Client: The target is a DUF3861 family protein from Vibrio, possibly just one domain of it: MFSLMKKQKHYTVTLTQMTGTDPNTVQTLTFEFEDRECLFKIIEKLKKGDIVEDNEVPRFALGLRLIGPLVMSNRKSSLFAEFVPHFKAFMANVKKRVKKS

The starting design is a 92-residue minibinder: DAEYYIEFDWESTPERKEDFKRRLKKIVNVEVVISDDSLRIYFKGEHADSIARAFDAAYKEYERGESIEDAVEVFLLALEILGIFPDDEENQ

Predicted structure:
């Protein structure tokens, strides 16, 4: 058995919908996820790929880390099975851009 | 020269093992040795995080009662979609 080289990192995501007219109806969503990768290191690497504007990279990086494991765990359901080849191709292109920088 | 290896206990046809080897080598620069009842992947430290992550994903599927064939497919998939940034040649 190959031993793991990095500990799991634990993240809590809190989203608060900002209200414009009724501050008493603020909605907040909180959820957790784990990842072996440091999200902040991923953000810096993705900036090098010139994929999106630097100020958009945190959103892009988080999106990838959230959706990727879900694609893996749901890969056999019809919705995700149809998506898998496209996501694989997309990730291959992301990696190429980061590698070329 | 390779510093590490992992091994799948995988009884299958030579054709399926060669196909896996071909697909894997498109993703990562590793050496693959095929035997009658197994397949070994030899790799350097720069690939260790990516391969460990992928192997962990495959192992979890196998522990859940999935076939070895499903586990090796999960291994390749994890390399392709979870290994966003393998450590390789773009260092300072």
């Amino acid at each position: 058995m190959f031993s793991l080289m990095k500990k799991q990192k634990h993240y809590t995501v809190t989203l608060t919908q900002m209200t414009g007219t009724d501050p008493n109806t603020v909605q907040t969503l909180t959820f957790e996820f784990e990842d072996r990768e440091c999200l902040f290191k991923i953000i810096e690497k993705l900036k090098k790929g010139d994929i999106v504007e630097d100020n958009e990279v945190p959103r892009f990086a988080l999106g990838l880390r959230l959706i990727g494991p879900l694609v893996m765990s749901n890969r056999k359901s019809s919705l995700f099975a149809e998506f898998v080849p496209h996501f694989k191709a997309f990730m291959a292109n992301v990696k190429k851009r980061v590698k070329k920088s | 020269d390779a510093e590490y290896y992992i091994e799948f206990d995988w009884e299958s046809t030579p054709e399926r093992k060669e196909d896996f080897k071909r697909r894997l080598k498109k993703i990562v620069n590793v050496e693959v040795v095929i035997s009658d009842d197994s397949l070994r992947i030899y790799f350097k430290g720069e690939h260790a995080d990516s391969i460990a992550r992928a192997f962990d994903a495959a192992y979890k599927e196998y522990e859940r009662g999935e076939s070895i064939e499903d586990a090796v497919e999960v291994f390749l998939l994890a390399l392709e979609i979870l290994g966003i940034f393998p450590d390789d040649e773009e260092n300072q």

How does it sit?

Consultant: The binder's third helix lays Leu77, Ala78, Ile81 and Leu82 against a helical patch around the target's Met72. Its second helix forms salt bridges with the target's Lys6, Arg36, Glu37 and Arg75, and a loop reaches the target's Lys45 and Leu46. All structures and outcomes here are model predictions, so experiments might tell a different story.

Client: What does the swap D49G do? The binder's Asp49 rests against the target's Lys6 and forms a salt bridge with it.

Consultant: It is predicted to be tolerated, with no real change. Glycine hardly reaches Lys6, so that bridge seems to contribute little. The starting design remains the running best.

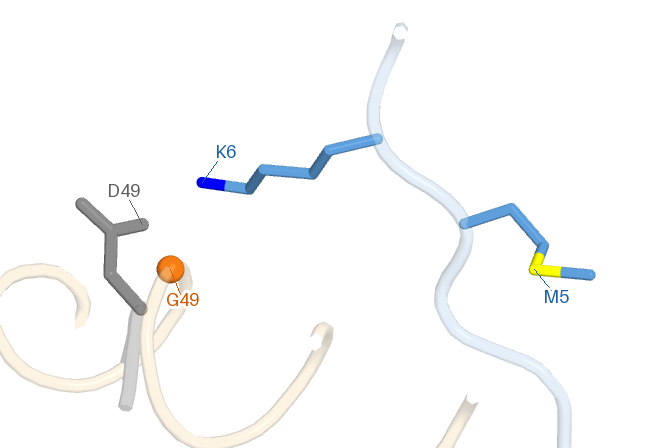
D49G beside the target's Met5 and Lys6, with the old side chain gray, the new one orange and target residues blue. Dashes in these pictures mark polar contacts in a single prediction; only those that persist from model to model count as bonds in the text.

Client: And L77P? Leu77, in the binder's third helix, lies against the target's Met72 and Lys88.

Consultant: Computed binding goes down, and the swap is dropped. No reliable pose emerges, so the new contacts are uncertain. Proline lacks the backbone NH that a helix uses for hydrogen bonding, and may distort this one.

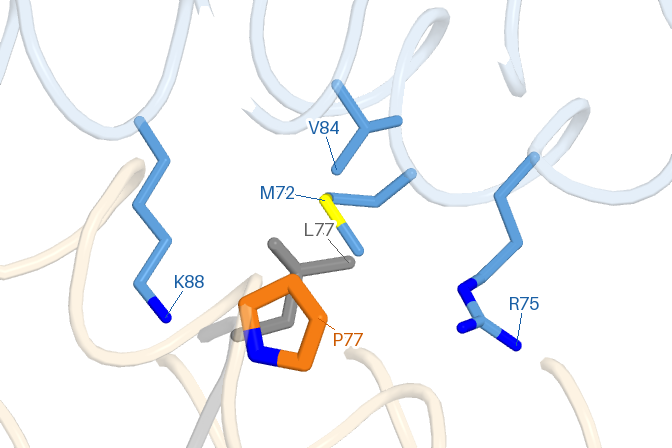
L77P with the target's Met72, Arg75, Val84 and Lys88.

Client: What about A57F? Ala57, in the binder's second helix, only grazes the target's Met72.

Consultant: Predicted affinity rises sharply, making this the running best. The ring settles against the target's Pro69 and Met72, probably covering nonpolar surface that alanine leaves open. Salt bridges also rearrange, with the binder's Asp49 gaining one to the target's Lys9.

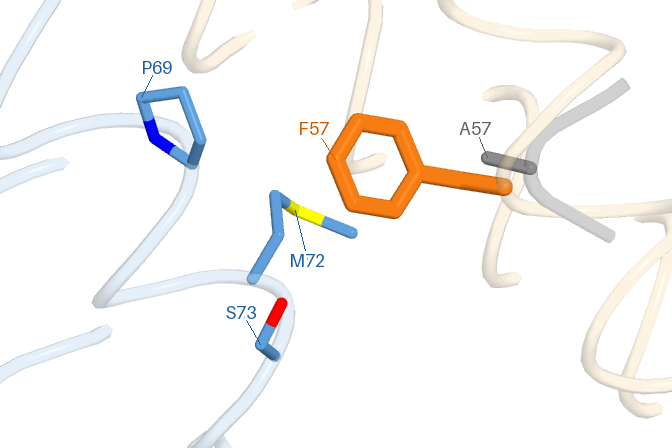
A57F with the target's Pro69, Met72 and Ser73.

Client: How does F55V fare? Phe55 sits in that same helix, with no lasting target contact.

Consultant: It is a better predicted binder, and the swap joins A57F in the running best. Valine makes no lasting contact either, but the binder's Val74 now meets the target's Arg75, and its Phe85 meets Lys95. The effect is presumably indirect, perhaps through how the helix settles within the binder.

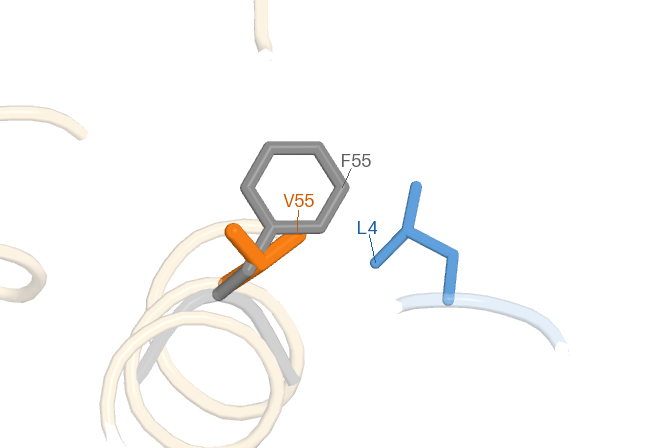
F55V with the target's Leu4.

Client: And L79E? Leu79, in the binder's third helix, just brushes the target's Lys95.

Consultant: Computed binding goes down steeply, so leucine stays. Glutamate forms no steady contact, even with that lysine, and the binder shifts on the target. Leu79 may support the binder's own fold, where a charge would be costly.

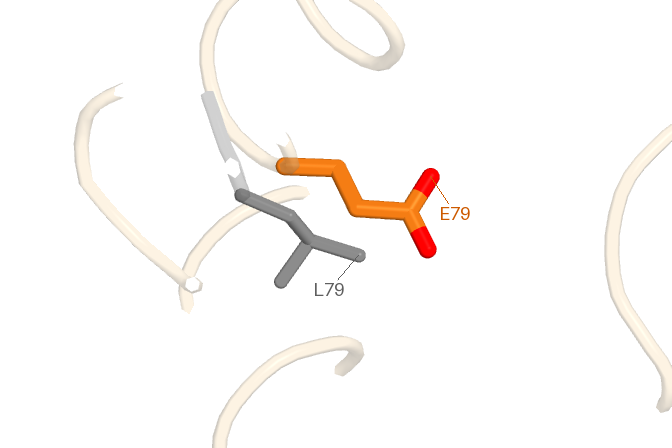
L79E, with no target residue close enough to be drawn.

Client: What happens with L77M and F85L together? In the running best, Leu77 touches the target's Met72, Val84 and Lys88, while Phe85, in a binder loop, touches Lys95.

Consultant: Predicted affinity falls, and neither is kept. Methionine holds on to Met72 and Val84 but trades Lys88 for Arg75. Leu85 only skims the target's Lys45, and the binder's Ile84 loses its hold on that lysine. Looser loop packing could be responsible, but this trial cannot separate the two swaps.

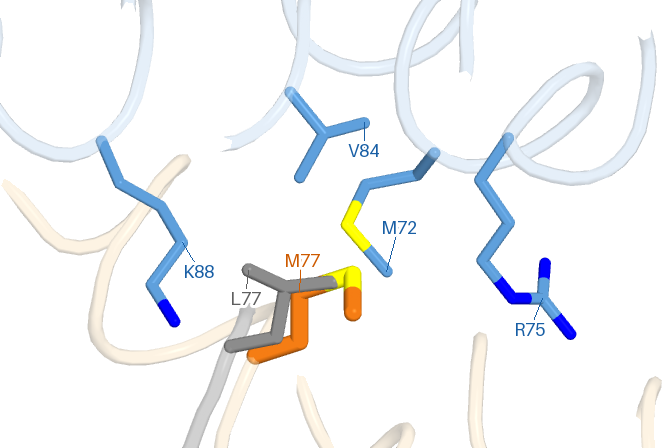
L77M with the target's Met72, Arg75, Val84 and Lys88.

Client: And I81V? The binder's Ile81 nestles among the target's Gly68, Met72, Phe87 and Lys88.

Consultant: That is predicted to be tolerated, leaving the running best unchanged. Valine gives up Lys88 but retains the rest, so a slightly shorter branched, nonpolar side chain appears sufficient.

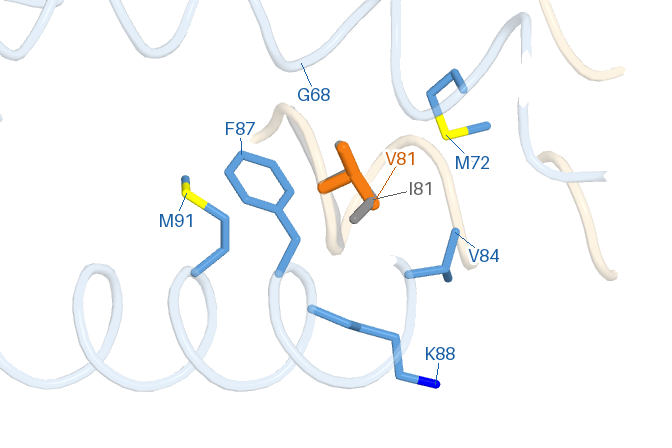
I81V with the target's Gly68, Met72, Phe87 and Lys88 among the surrounding residues.

Client: What about L82F? The binder's Leu82 lies over the target's Gly68, Pro69 and Met72, and its backbone hydrogen-bonds to Arg65.

Consultant: It is a much poorer predicted binder and is set aside. The ring touches all those residues, but the hydrogen bond disappears and the pose moves. The site probably cannot take a ring without displacing the backbone.

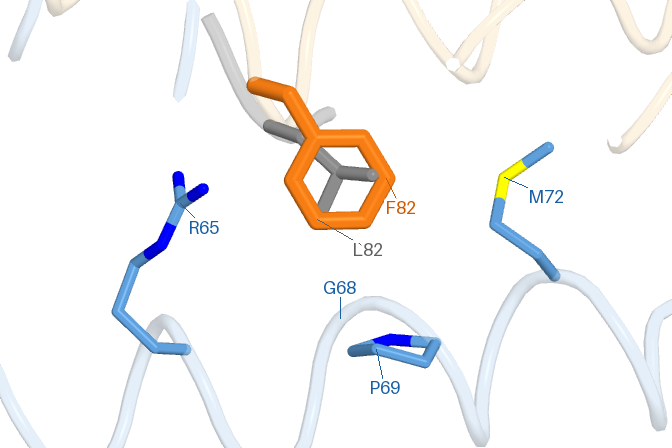
L82F with the target's Arg65, Gly68, Pro69 and Met72.

Client: How about F57L? The binder's Phe57 currently covers the target's Pro69 and Met72.

Consultant: The swap is predicted to be very damaging, so phenylalanine stays. Leucine loses Pro69 and scarcely meets Met72, much like the original alanine. Being nonpolar seems insufficient here without the ring's reach and broad face.

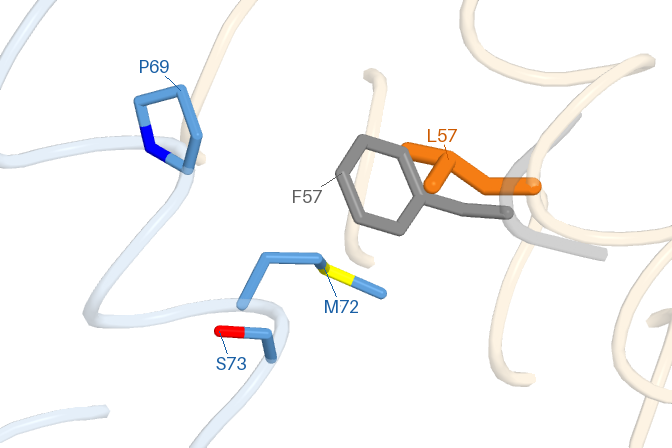
F57L with the target's Pro69, Met72 and Ser73.

Client: And A48L? Ala48, in the binder's second helix, makes only glancing contact with the target's Lys6.

Consultant: Predicted affinity falls a long way, and alanine is retained. Leucine finds no steady partner. Farther off, the binder's Ile81 loses the target's Gly68, and Ile84 loses its backbone hydrogen bond to Lys45. The local contacts do not explain so large a drop.

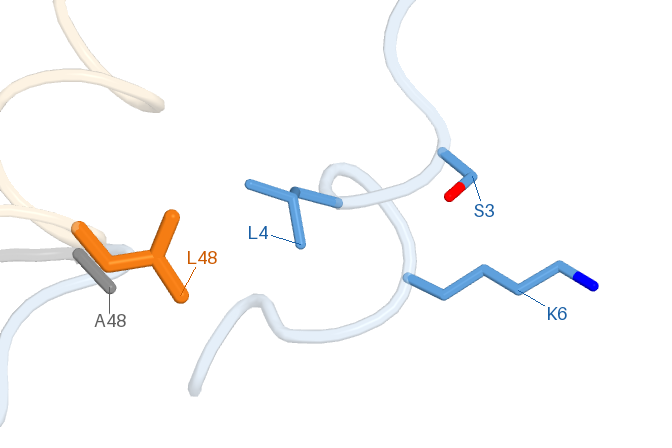
A48L with the target's Ser3, Leu4 and Lys6.

Client: What does L82I do? Leu82 still has its backbone bond to the target's Arg65 and its contacts with Gly68, Pro69 and Met72.

Consultant: Computed binding goes down, so the running best keeps leucine. Isoleucine preserves those contacts, yet the binder's Ile81 slips off Gly68 and Ile84 off Lys45. Branching nearer the backbone may nudge the neighbours. Together with L82F, this suggests a site particular about shape.

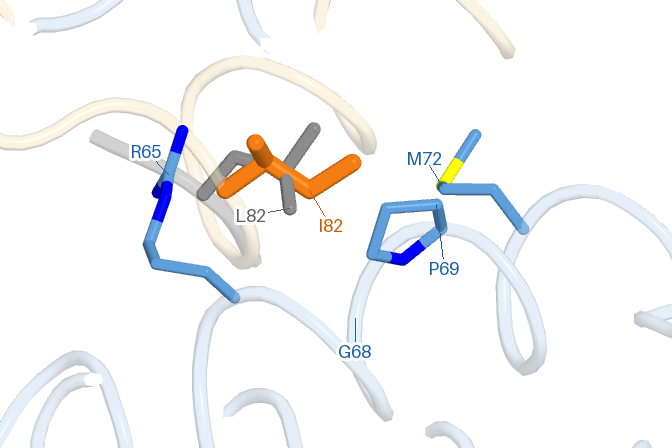
L82I with the target's Arg65, Gly68, Pro69 and Met72.

Client: And L77G? That is the binder leucine against the target's Met72, Val84 and Lys88.

Consultant: This is a far poorer predicted binder and is not carried forward. Glycine leaves only faint contact with Met72 and Lys88. Removing the side chain likely costs both nonpolar packing and helix stability.

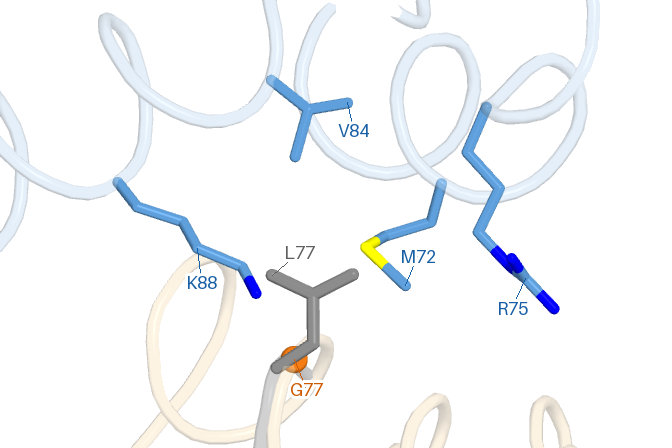
L77G with the target's Met72, Arg75, Val84 and Lys88.

Client: What about R53Q with D88P? Arg53, in the binder's second helix, lies against the target's Asp35 and Arg36, forming a salt bridge with Asp35 while close to the positive Arg65. Asp88, in a binder loop, grazes the target's Ser101.

Consultant: The pair is predicted to be advantageous, and both enter the running best. The pose shifts: Gln53 hydrogen-bonds to Asp35 and Arg65 while still touching Arg36, and Pro88 rests on the target's Lys48. Neutral glutamine may relieve charge repulsion, and proline may steady the loop, but neither can be credited alone.

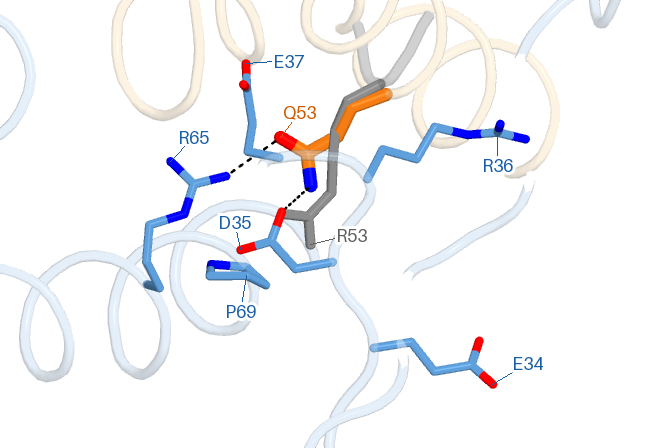
R53Q with the target's Asp35, Arg36, Glu37 and Arg65 among the surrounding residues.

Client: How does A48F fare? In the new pose, the binder's Ala48 lightly touches the target's Met5.

Consultant: Predicted affinity holds about level, and the running best stands. The ring reaches the target's Leu4 and Lys6 without evident benefit. Bulk alone therefore seems a poor explanation for the A48L result, although that trial starts from a different running best.

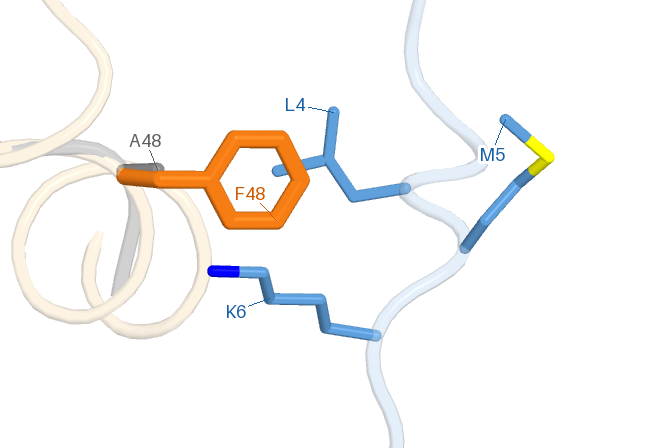
A48F with the target's Leu4, Met5 and Lys6.

Client: And D70S? Asp70, in the binder's third helix, now has no stable partner on the target.

Consultant: Computed binding barely moves, and aspartate stays. Serine has no partner either, suggesting that this charge matters little in the current pose.

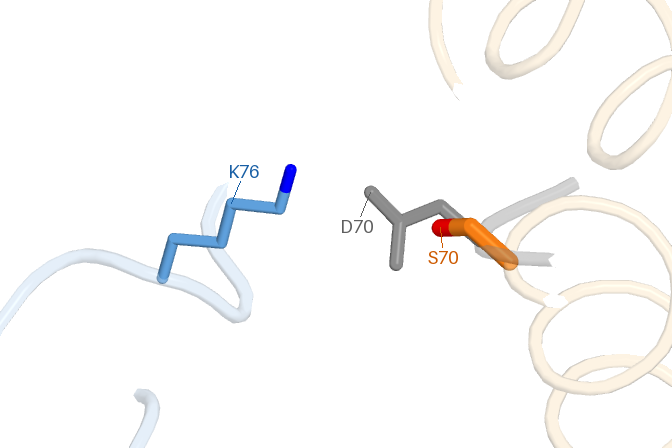
D70S with the target's Lys76.

Client: What about A48F with S50I? Ala48 grazes the target's Met5, and Ser50, in the same binder helix, hydrogen-bonds to the target's Glu37 through both backbone and side chain.

Consultant: The combination is predicted to be damaging and is dropped. Phe48 lies against the target's Phe2, Ser3 and Lys6, while Ile50 loses the hydrogen bonds and hardly meets Glu37. Since A48F alone is tolerated, S50I is the likely cause: isoleucine has no hydroxyl to offer that carboxylate.

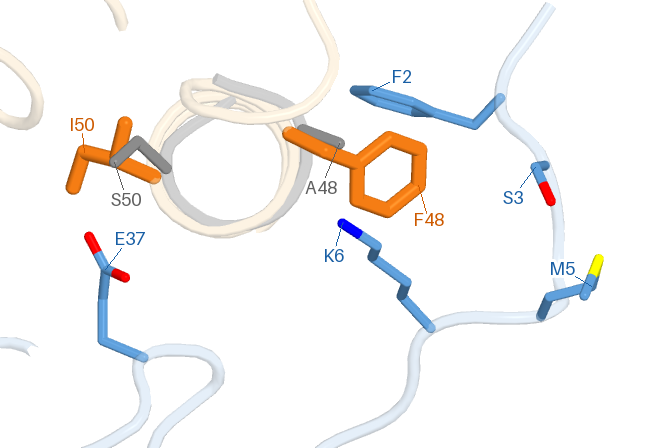
A48F and S50I with the target's Phe2, Ser3, Met5, Lys6 and Glu37.

Client: Which design comes out best overall?

Consultant: The one carrying R53Q, F55V, A57F and D88P. It is a far better predicted binder than the start, with a confidently modelled interface: DAEYYIEFDWESTPERKEDFKRRLKKIVNVEVVISDDSLRIYFKGEHADSIAQAVDFAYKEYERGESIEDAVEVFLLALEILGIFPDPEENQ

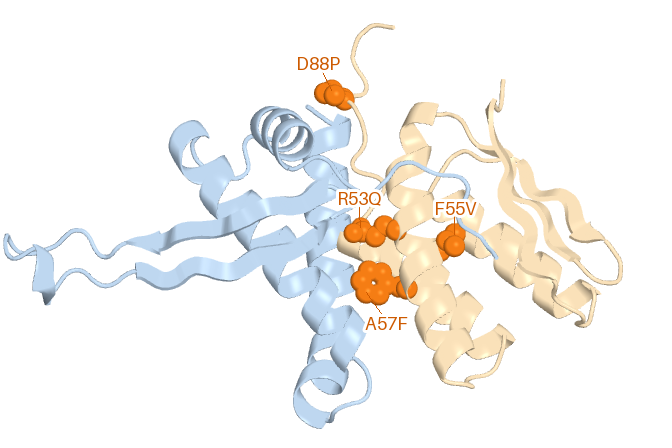
The whole final complex, with the target pale blue, the binder pale orange and side chains that differ from the start as orange spheres.

Client: So what does this target want from a binder?

Consultant: The predictions favor close nonpolar packing around the target's Pro69 and Met72. On the binder, that means an aromatic ring at 57, leucine at 77 and 82, and isoleucine or valine at 81. Away from direct packing, they prefer valine to phenylalanine at 55, and leucine to glutamate at 79.

Around that patch, they favor polar partners, notably the binder's Ser50 for the target's Glu37. Gln53, between the target's Asp35 and Arg65, and Pro88, against its Lys48, are supported only as a pair. The binder's Asp56, Glu61 and Glu80 also meet positive target residues, though no trial tests them, while the charges at 49 and 70 look dispensable in the designs where they are swapped.

The predictions argue against proline or glycine at binder position 77, alanine or leucine at 57, phenylalanine or isoleucine at 82, leucine at 48, and probably isoleucine at 50.